Scientist: How does a small helical binder grip a surface where greasy side chains lie among charged ones, covering the first kind without leaving the second unpaired? The target is a putative spliceosomal U5 snRNP-specific protein from Trypanosoma.

Target sequence: MTELTRLHSAWDVDRHIVLEGEKLVLIRFSHYGEATEQEEDMAHTLSTRQIDEVLVALAPKVRKYCTIYVVSTLEVPEFNVMYELGHSREPFAVMFFYRNAHIRVDVGTGNNNKINFVVSEDELLSIADAAYRAGRSGKTIAYSEKKFTTAAVRR

Starting binder: MSARERLREVWEEIERLMRRPGGLSPEEIAEIGERVRAIIRAGGNPEELIEELDKLEALVRRIERRQ

This is the structural model for those sequences.
Amino acid sequence: MTELTRLHSAWDVDRHIVLEGEKLVLIRFSHYGEATEQEEDMAHTLSTRQIDEVLVALAPKVRKYCTIYVVSTLEVPEFNVMYELGHSREPFAVMFFYRNAHIRVDVGTGNNNKINFVVSEDELLSIADAAYRAGRSGKTIAYSEKKFTTAAVRR
Amino acid sequence: MSARERLREVWEEIERLMRRPGGLSPEEIAEIGERVRAIIRAGGNPEELIEELDKLEALVRRIERRQ
Repeated sequence: MTELTRLHSAWDVDRHIVLEGEKLVLIRFSHYGEATEQEEDMAHTLSTRQIDEVLVALAPKVRKYCTIYVVSTLEVPEFNVMYELGHSREPFAVMFFYRNAHIRVDVGTGNNNKINFVVSEDELLSIADAAYRAGRSGKTIAYSEKKFTTAAVRR
Repeated sequence: MSARERLREVWEEIERLMRRPGGLSPEEIAEIGERVRAIIRAGGNPEELIEELDKLEALVRRIERRQ
């Protein structure tokens, strides 16, 4: 896989979250580095590209239990208030869903709702695996063995 | 019928309504979206999920009968 699947409407996002009955759904939200000519921020653009590279590498490893989508928070603003997306304080947000439910993941940062900092492929694999196991068990919060400190998230 | 089966069934009906002549209006699409996002917000809460499913099914039935 050389590029990530992009969803272009709230309808498409809703559909992919609620109809996927078997796989974890991972969505990366961002508005940086996109053709829509949005707010310019070179650091956030780099971070979004970095996490997308991680996601490209991750996709074949998790294909059997996770599907990955990317979404523009400007093209698809309907989730912004709901999940505090589309603001300038974070470069992106990675979120997990299983069978129509948002799966929160405790990675030690205090923000269990989303991953909004760059992590490695192995780190994200561990986080996604925890989210999938929690969803399979009927839970909406997962506890990742991989923990990050406040110092790690400053970046 | 489980909540998952009900959700799949109502979505199939939504798709059928989209394929009929005239399809769904922008207002109907927005209303359906609001109900679906409420289902997502309900998450793993079985009572809230059932309540939101009831509302979505009622909305879809209303749209169907408008023909």

Colleague: The binder's first two helices lie against a target helix bearing W11, D14, R15, V18 and L19, and reach toward target E78 to M82 and the loop around N100. All structures and effects here are computed, judged from how a predicted interface rates, with nothing measured in a lab.

Scientist: The first mutant makes R8D and M18I in the binder's first helix. R8 grazes target L19, and M18 rests on target W11.

Colleague: Predicted binding is greatly reduced from the start. I18 still meets that tryptophan, while D8 has no lasting contact. An acid may suit the leucine's surroundings poorly, or branched isoleucine may fit less well than flexible methionine.

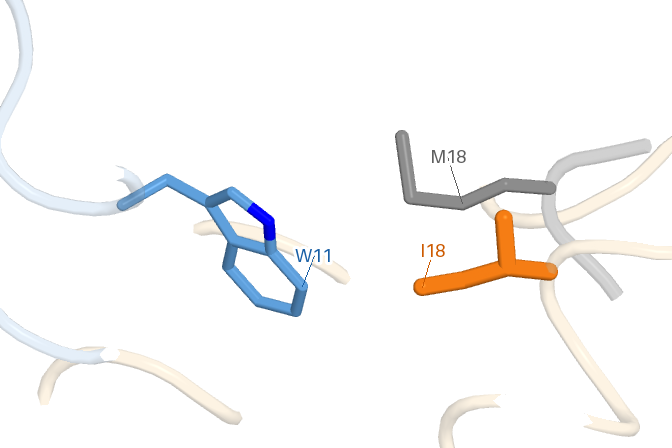
Binder M18I beside target W11, with the old side chain gray, the new one orange and target residues blue. Throughout, dashed lines are the polar contacts of just the one model drawn; the text counts only contacts that most of the models share.

Scientist: What about E15D with R37H? E15 forms a salt bridge with target R15. In the second helix, R37 forms one with target D14 and lies against E78 and F79.

Colleague: Predicted affinity is much lower. D15 loses its partner, and H37 hydrogen-bonds to target D14 while touching F79 and M82. Two salt bridges disappear together, which plausibly explains the drop.

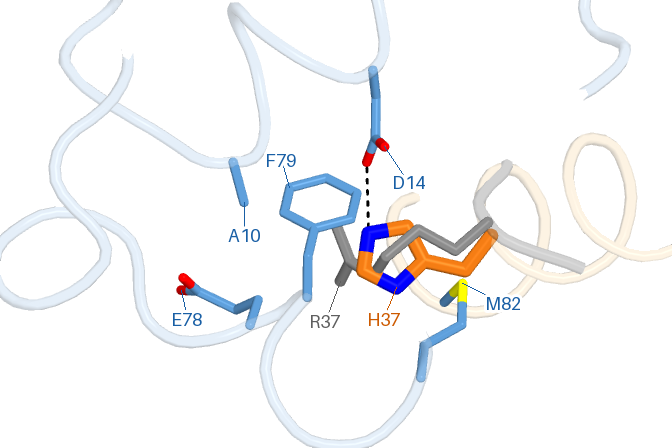
Binder R37H with target A10, D14, E78, F79 and M82.

Scientist: Back on the starting design, L7Y and I14L? L7 sits against target V18 and N100, and I14 against target W11.

Colleague: The pair is expected to hurt. L14 keeps its contact, but Y7 retains only target N100. Despite new contacts elsewhere, including binder L24 on target W11, losing the nonpolar fit against the valine may cost more.

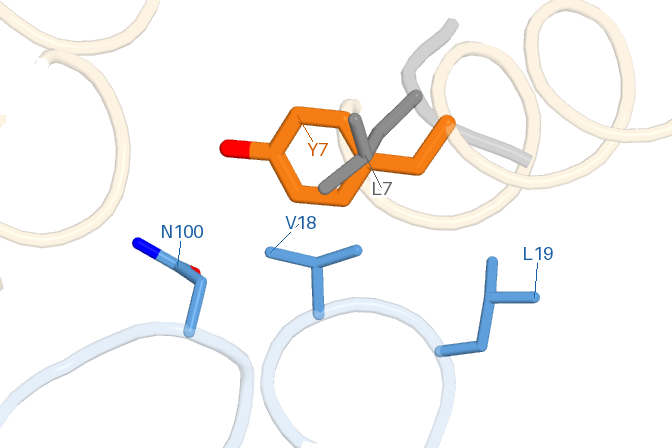
Binder L7Y with target V18, L19 and N100.

Scientist: Suppose R8, at the edge of target L19, becomes R8I, while E15D shortens the acid paired with target R15.

Colleague: That is predicted to boost binding, and it becomes the running best. I8 brushes target V18 and L19, and binder I40 gains a backbone hydrogen bond with target H102. Isoleucine may suit that greasy edge. D15 again has no stable contact, so its bridge seems dispensable, which points to R37H in the earlier loss.

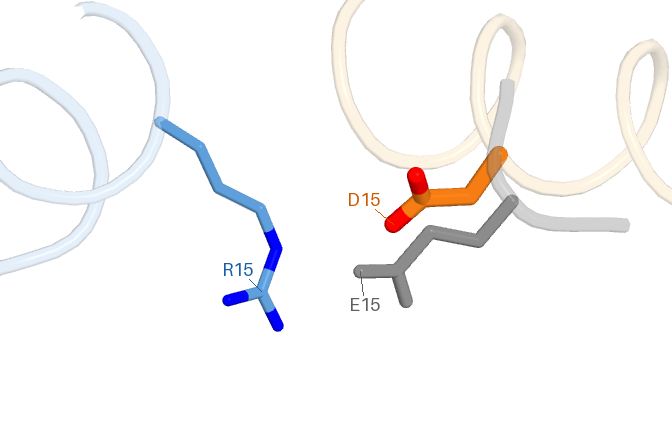
Binder E15D beside target R15.

Scientist: Building on that, I40V and G43L? Besides its backbone bond, I40 nestles against target I17, V18 and F97. G43, in a loop, skims target A101 and T140.

Colleague: Predicted binding is sharply reduced, and no reliable bound arrangement emerges, so there are no contacts to read. Valine might underfill the hydrophobic patch, or leucine might crowd the loop.

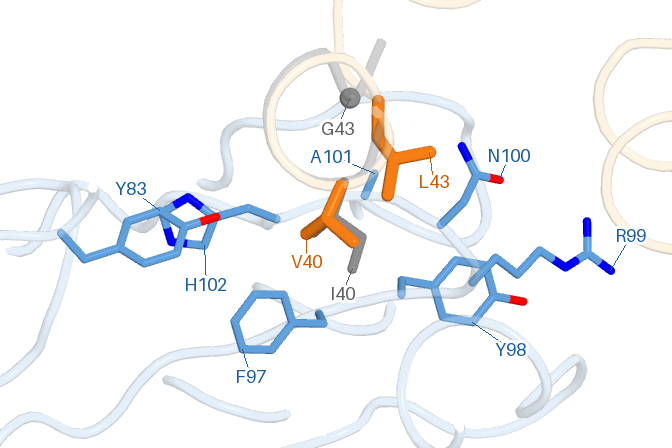
Binder I40V and G43L laid onto the earlier design's pose, near target F97, N100, A101 and H102.

Scientist: Next come I14K and I32L. Both isoleucines touch target W11.

Colleague: Predicted affinity is lower than for the running best. K14 still lies on the ring, but L32 drifts out of contact. Thinner nonpolar cover, or a charge beside the ring, could be responsible.

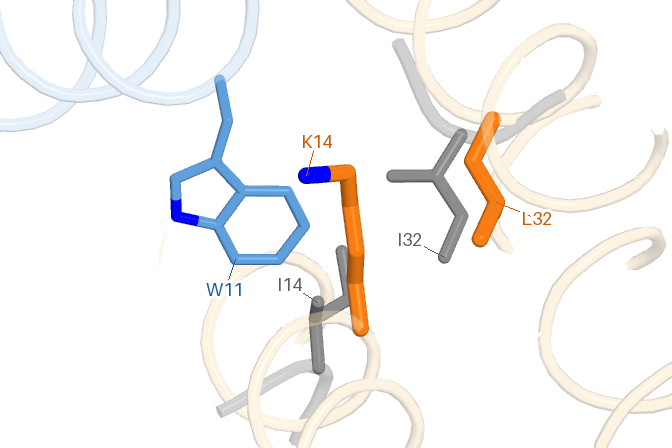
Binder I14K and I32L around target W11.

Scientist: And R4Q with I29L? R4 hydrogen-bonds to the backbone of target V18 and leans on target R99, despite their like charges. I29 touches target W11.

Colleague: These are predicted to diminish binding heavily. Yet Q4 keeps the bond and the R99 contact, and L29 stays on the tryptophan. Binder R37 packs less against target D14, but the contacts hardly explain so large a loss.

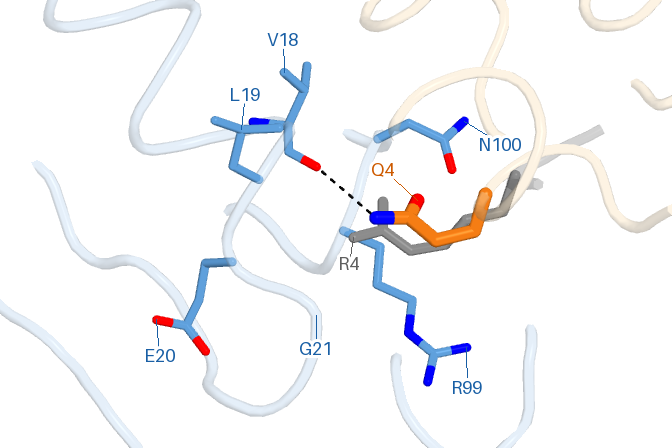
Binder R4Q with target V18, G21, R99 and N100.

Scientist: How do I29E and R37N fare? I29 is on target W11. In the running best, R37 bridges to target D14 and spans E78, F79 and M82.

Colleague: They are expected to hurt badly. E29 leaves the ring, and N37 reaches only target M82. Asparagine lacks arginine's length and charge, and glutamate is a poor cover for an aromatic surface, so both probably contribute.

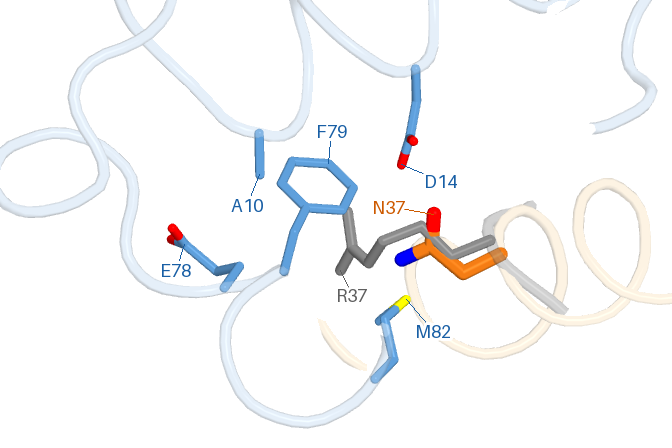
Binder R37N with target A10, D14, E78, F79 and M82.

Scientist: Take R41W and G43V. R41, in the second helix, rests on target M82, and G43 just reaches target A101 and T140.

Colleague: Predicted binding is essentially unchanged, so neither is kept. W41 spreads over target M82, Y83, H102 and N113, and V43 meets A101. Meanwhile binder R37 loses packing on target D14 and M82, perhaps offsetting the added surface.

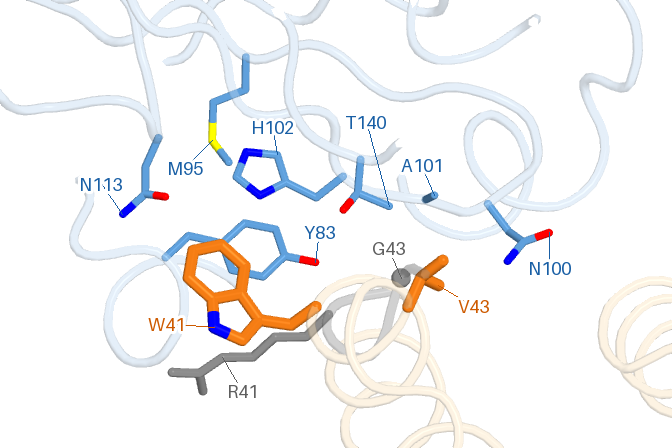
Binder R41W and G43V near target Y83, A101, H102, N113 and T140.

Scientist: What happens with R4I and R37L? R4 bonds to the target V18 backbone, and R37 pairs with target D14.

Colleague: Predicted affinity is far lower, and the binder has no trustworthy placement. Neither aliphatic side chain can donate a hydrogen bond or balance an acid, so I infer that polar anchoring is lost.

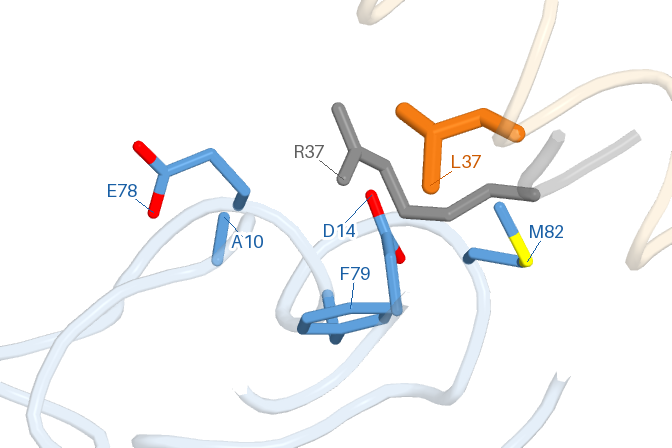
Binder R37L with target A10, D14, E78, F79 and M82.

Scientist: Then I14T and A38R? I14 touches target W11, while A38, in the second helix, has no regular partner.

Colleague: Predicted binding is improved, and this becomes the running best, carrying R8I and E15D along. T14 stays on the tryptophan, R38 grazes target M82, and binder I8 settles onto target L19. Threonine keeps isoleucine's branching with less bulk, which may ease the fit, though neither substitution can be credited alone.

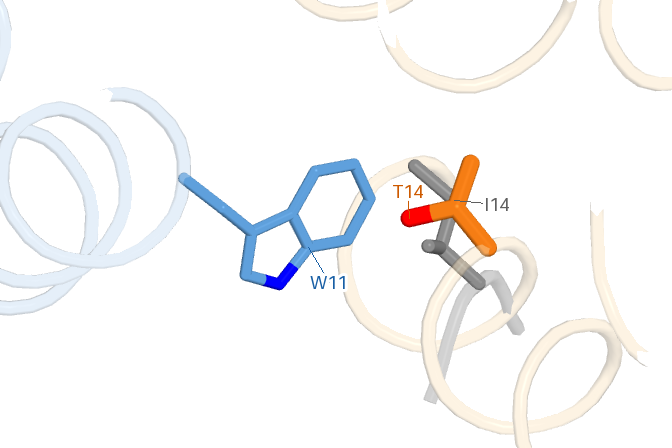
Binder I14T beside target W11.

Scientist: From there, W11F and R41I? The binder's own W11 covers target W11, D14, R15 and L19. R41 now touches target M82 and Y83.

Colleague: The combination is predicted to diminish binding. F11 keeps those partners and adds target V18, I41 keeps both of its own, and binder D15 bridges to target R15. Binder I29 does slip off target W11, but the contacts give no clear cause.

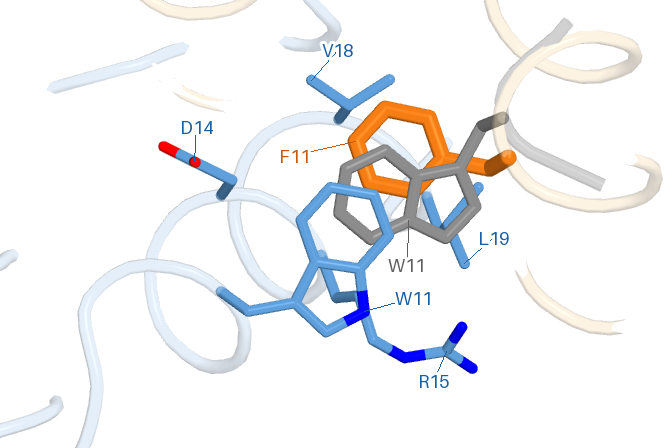
Binder W11F with target W11, D14, R15, V18 and L19.

Scientist: What of I8Y and L24F? I8 lies on target L19, and L24, in a loop, only brushes target W11.

Colleague: Predicted affinity is much lower. Y8 still meets the leucine, F24 holds no contact, and binder R4 loses a hydrogen bond it makes to target N100 in the running best. The bulkier rings may nudge the first helix out of place.

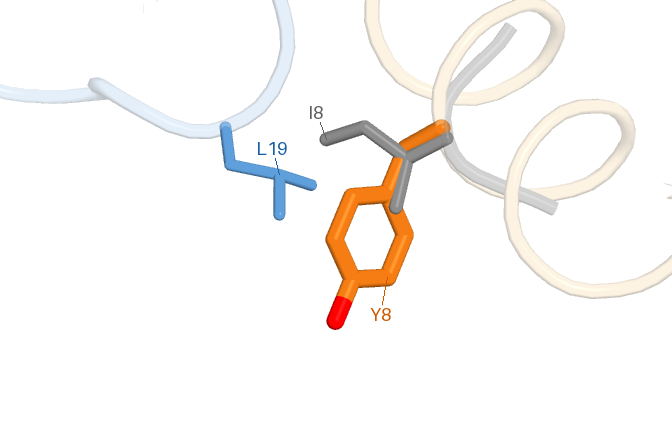
Binder I8Y beside target L19.

Scientist: Consider I29F and G43A, with I29 on target W11 and G43 at the fringe of target A101 and T140.

Colleague: Predicted binding is about the same, and the running best stays. F29 sits on the tryptophan while binder I32 loses it, and A43 touches target A101. It looks like one nonpolar contact traded for another.

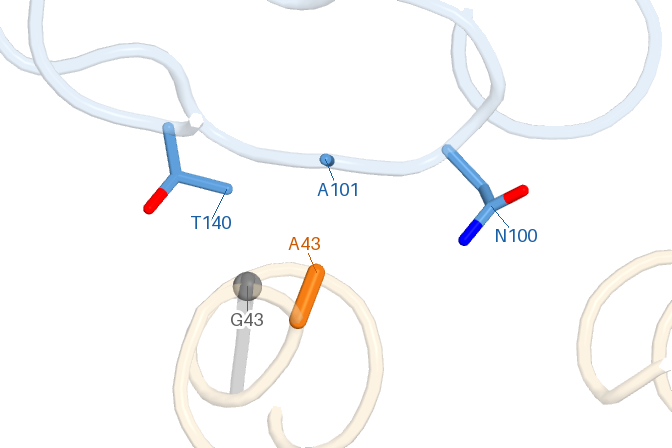
Binder G43A with target N100, A101 and T140.

Scientist: And I29F paired with R41I? The old residues touch target W11 and target M82 and Y83, respectively.

Colleague: Predicted affinity is little changed, so these are set aside. F29 again seems to displace binder I32 from the ring, and I41 keeps both partners. That suggests position 41 contributes mainly through packing and can do without its charge.

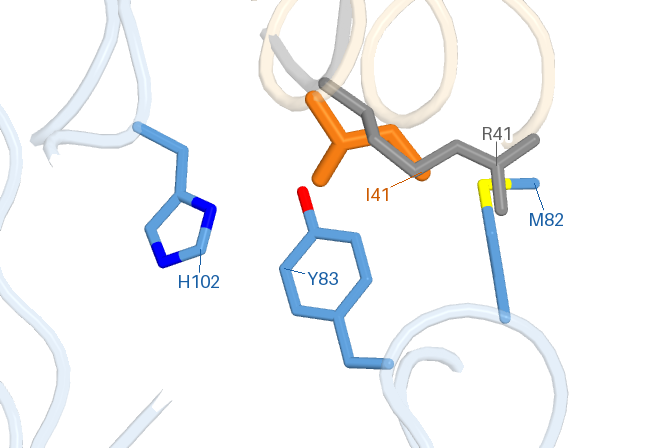
Binder R41I with target M82, Y83 and H102.

Scientist: How about W11F with E12L? Binder W11 spans target W11, D14, R15 and L19, whereas E12 has no consistent contact.

Colleague: They are expected neither to help nor to hurt, and are not kept. F11 again adds target V18 as binder I29 leaves target W11. L12 meets target L19, and binder D15 bonds to target W11 and R15. The added leucine might compensate for a smaller ring, though that is untested on its own.

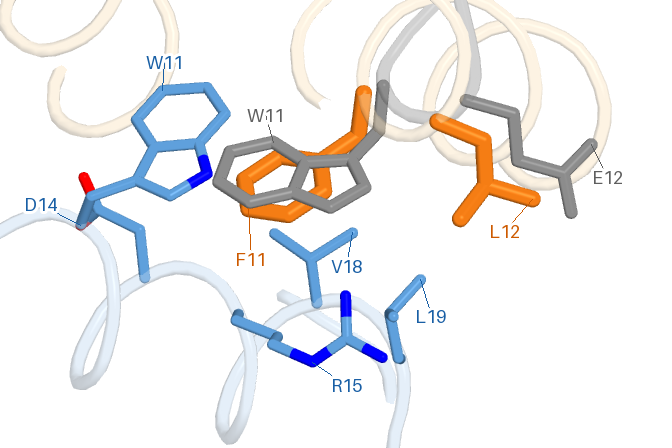
Binder W11F and E12L with target W11, D14, R15, V18 and L19.

Scientist: Now R4F and V36H. R4 bonds to target N100 and the V18 backbone. V36, in the second helix, sits against target D14.

Colleague: Predicted binding is strongly reduced. F4 touches target G21, R99 and N100 but makes neither bond. H36 hydrogen-bonds to target D14 and N100, yet binder I40 loses target F97 and its backbone bond to H102. The new polar contacts apparently cannot repay those losses.

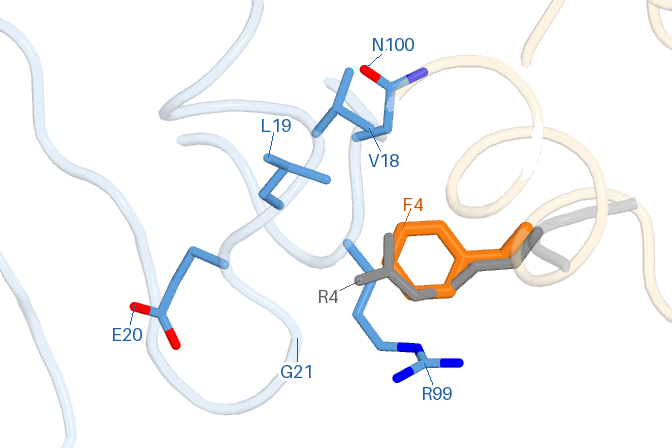
Binder R4F with target V18, G21, R99 and N100.

Scientist: What about R37E and I40V? R37 holds target D14, while I40 contacts target I17, F97, N100 and H102.

Colleague: This mutant is predicted to diminish binding severely, with no dependable complex. Glutamate would face the target's acidic D14 and E78, so repulsion is likely, and valine may leave a gap as well.

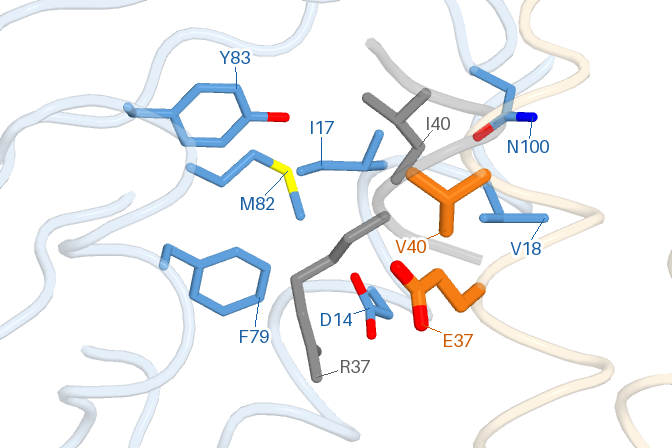
Binder I40V and R37E near target D14, I17, V18, F79, M82 and N100.

Scientist: And R4H with R37I, replacing the arginine bonded to target V18 and N100 and the one bridging to target D14?

Colleague: They are expected to hurt a great deal, and the binder's position is again uncertain. Histidine is shorter and mostly neutral, and isoleucine cannot form a salt bridge, so both polar attachments may fail.

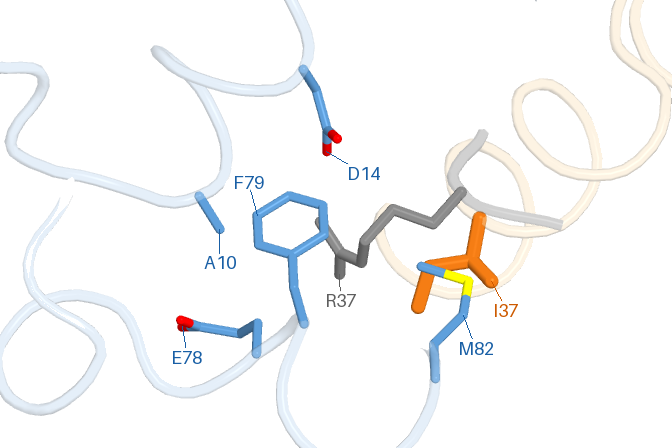
Binder R37I with target A10, D14, E78, F79 and M82.

Scientist: Which design is best overall?

Colleague: The one carrying R8I, I14T, E15D and A38R. Its predicted affinity is far higher than the start's, and its interface is modelled with confidence.

Final binder: MSARERLIEVWEETDRLMRRPGGLSPEEIAEIGERVRRIIRAGGNPEELIEELDKLEALVRRIERRQ

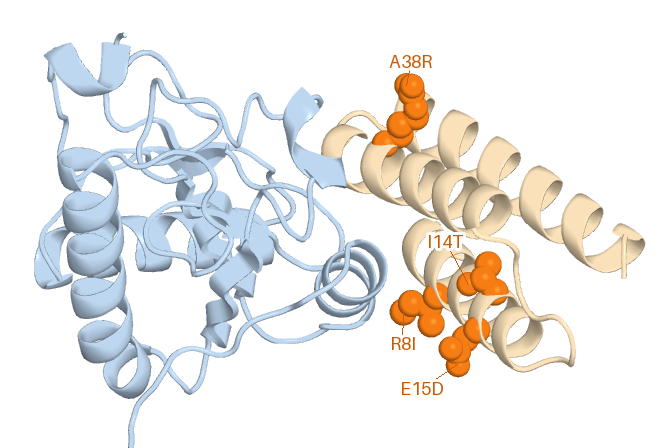
The final complex, with the target pale blue, the binder pale orange and side chains that differ from the start as orange spheres.

Scientist: So what does this target want from a binder?

Colleague: The predictions favor a nonpolar center held by two arginines. Binder R37 pairs with target D14 and stretches across E78, F79 and M82, while binder R4 bonds to target N100 and the V18 backbone. Every mutant replacing either has much lower predicted affinity, although each includes a second substitution.

Between them, binder W11, T14, M18, I29 and I32 surround target W11, and the compact binder residues L7 and I8 cover target V18 and L19. Binder I40 fits against target I17 and F97, with its backbone bonded to H102. There is more latitude at binder position 41, which accepts hydrophobic side chains, at 29, which accepts phenylalanine, and at 43, which accepts alanine or valine. A salt bridge from position 15 appears optional.

With the same caution about paired changes, the predictions favor avoiding acids at binder positions 8, 29 and 37, tyrosine at 7 or 8, lysine at 14, and a shorter side chain at 40. Extra contacts seem to be worth little if they disturb the arginines or I40.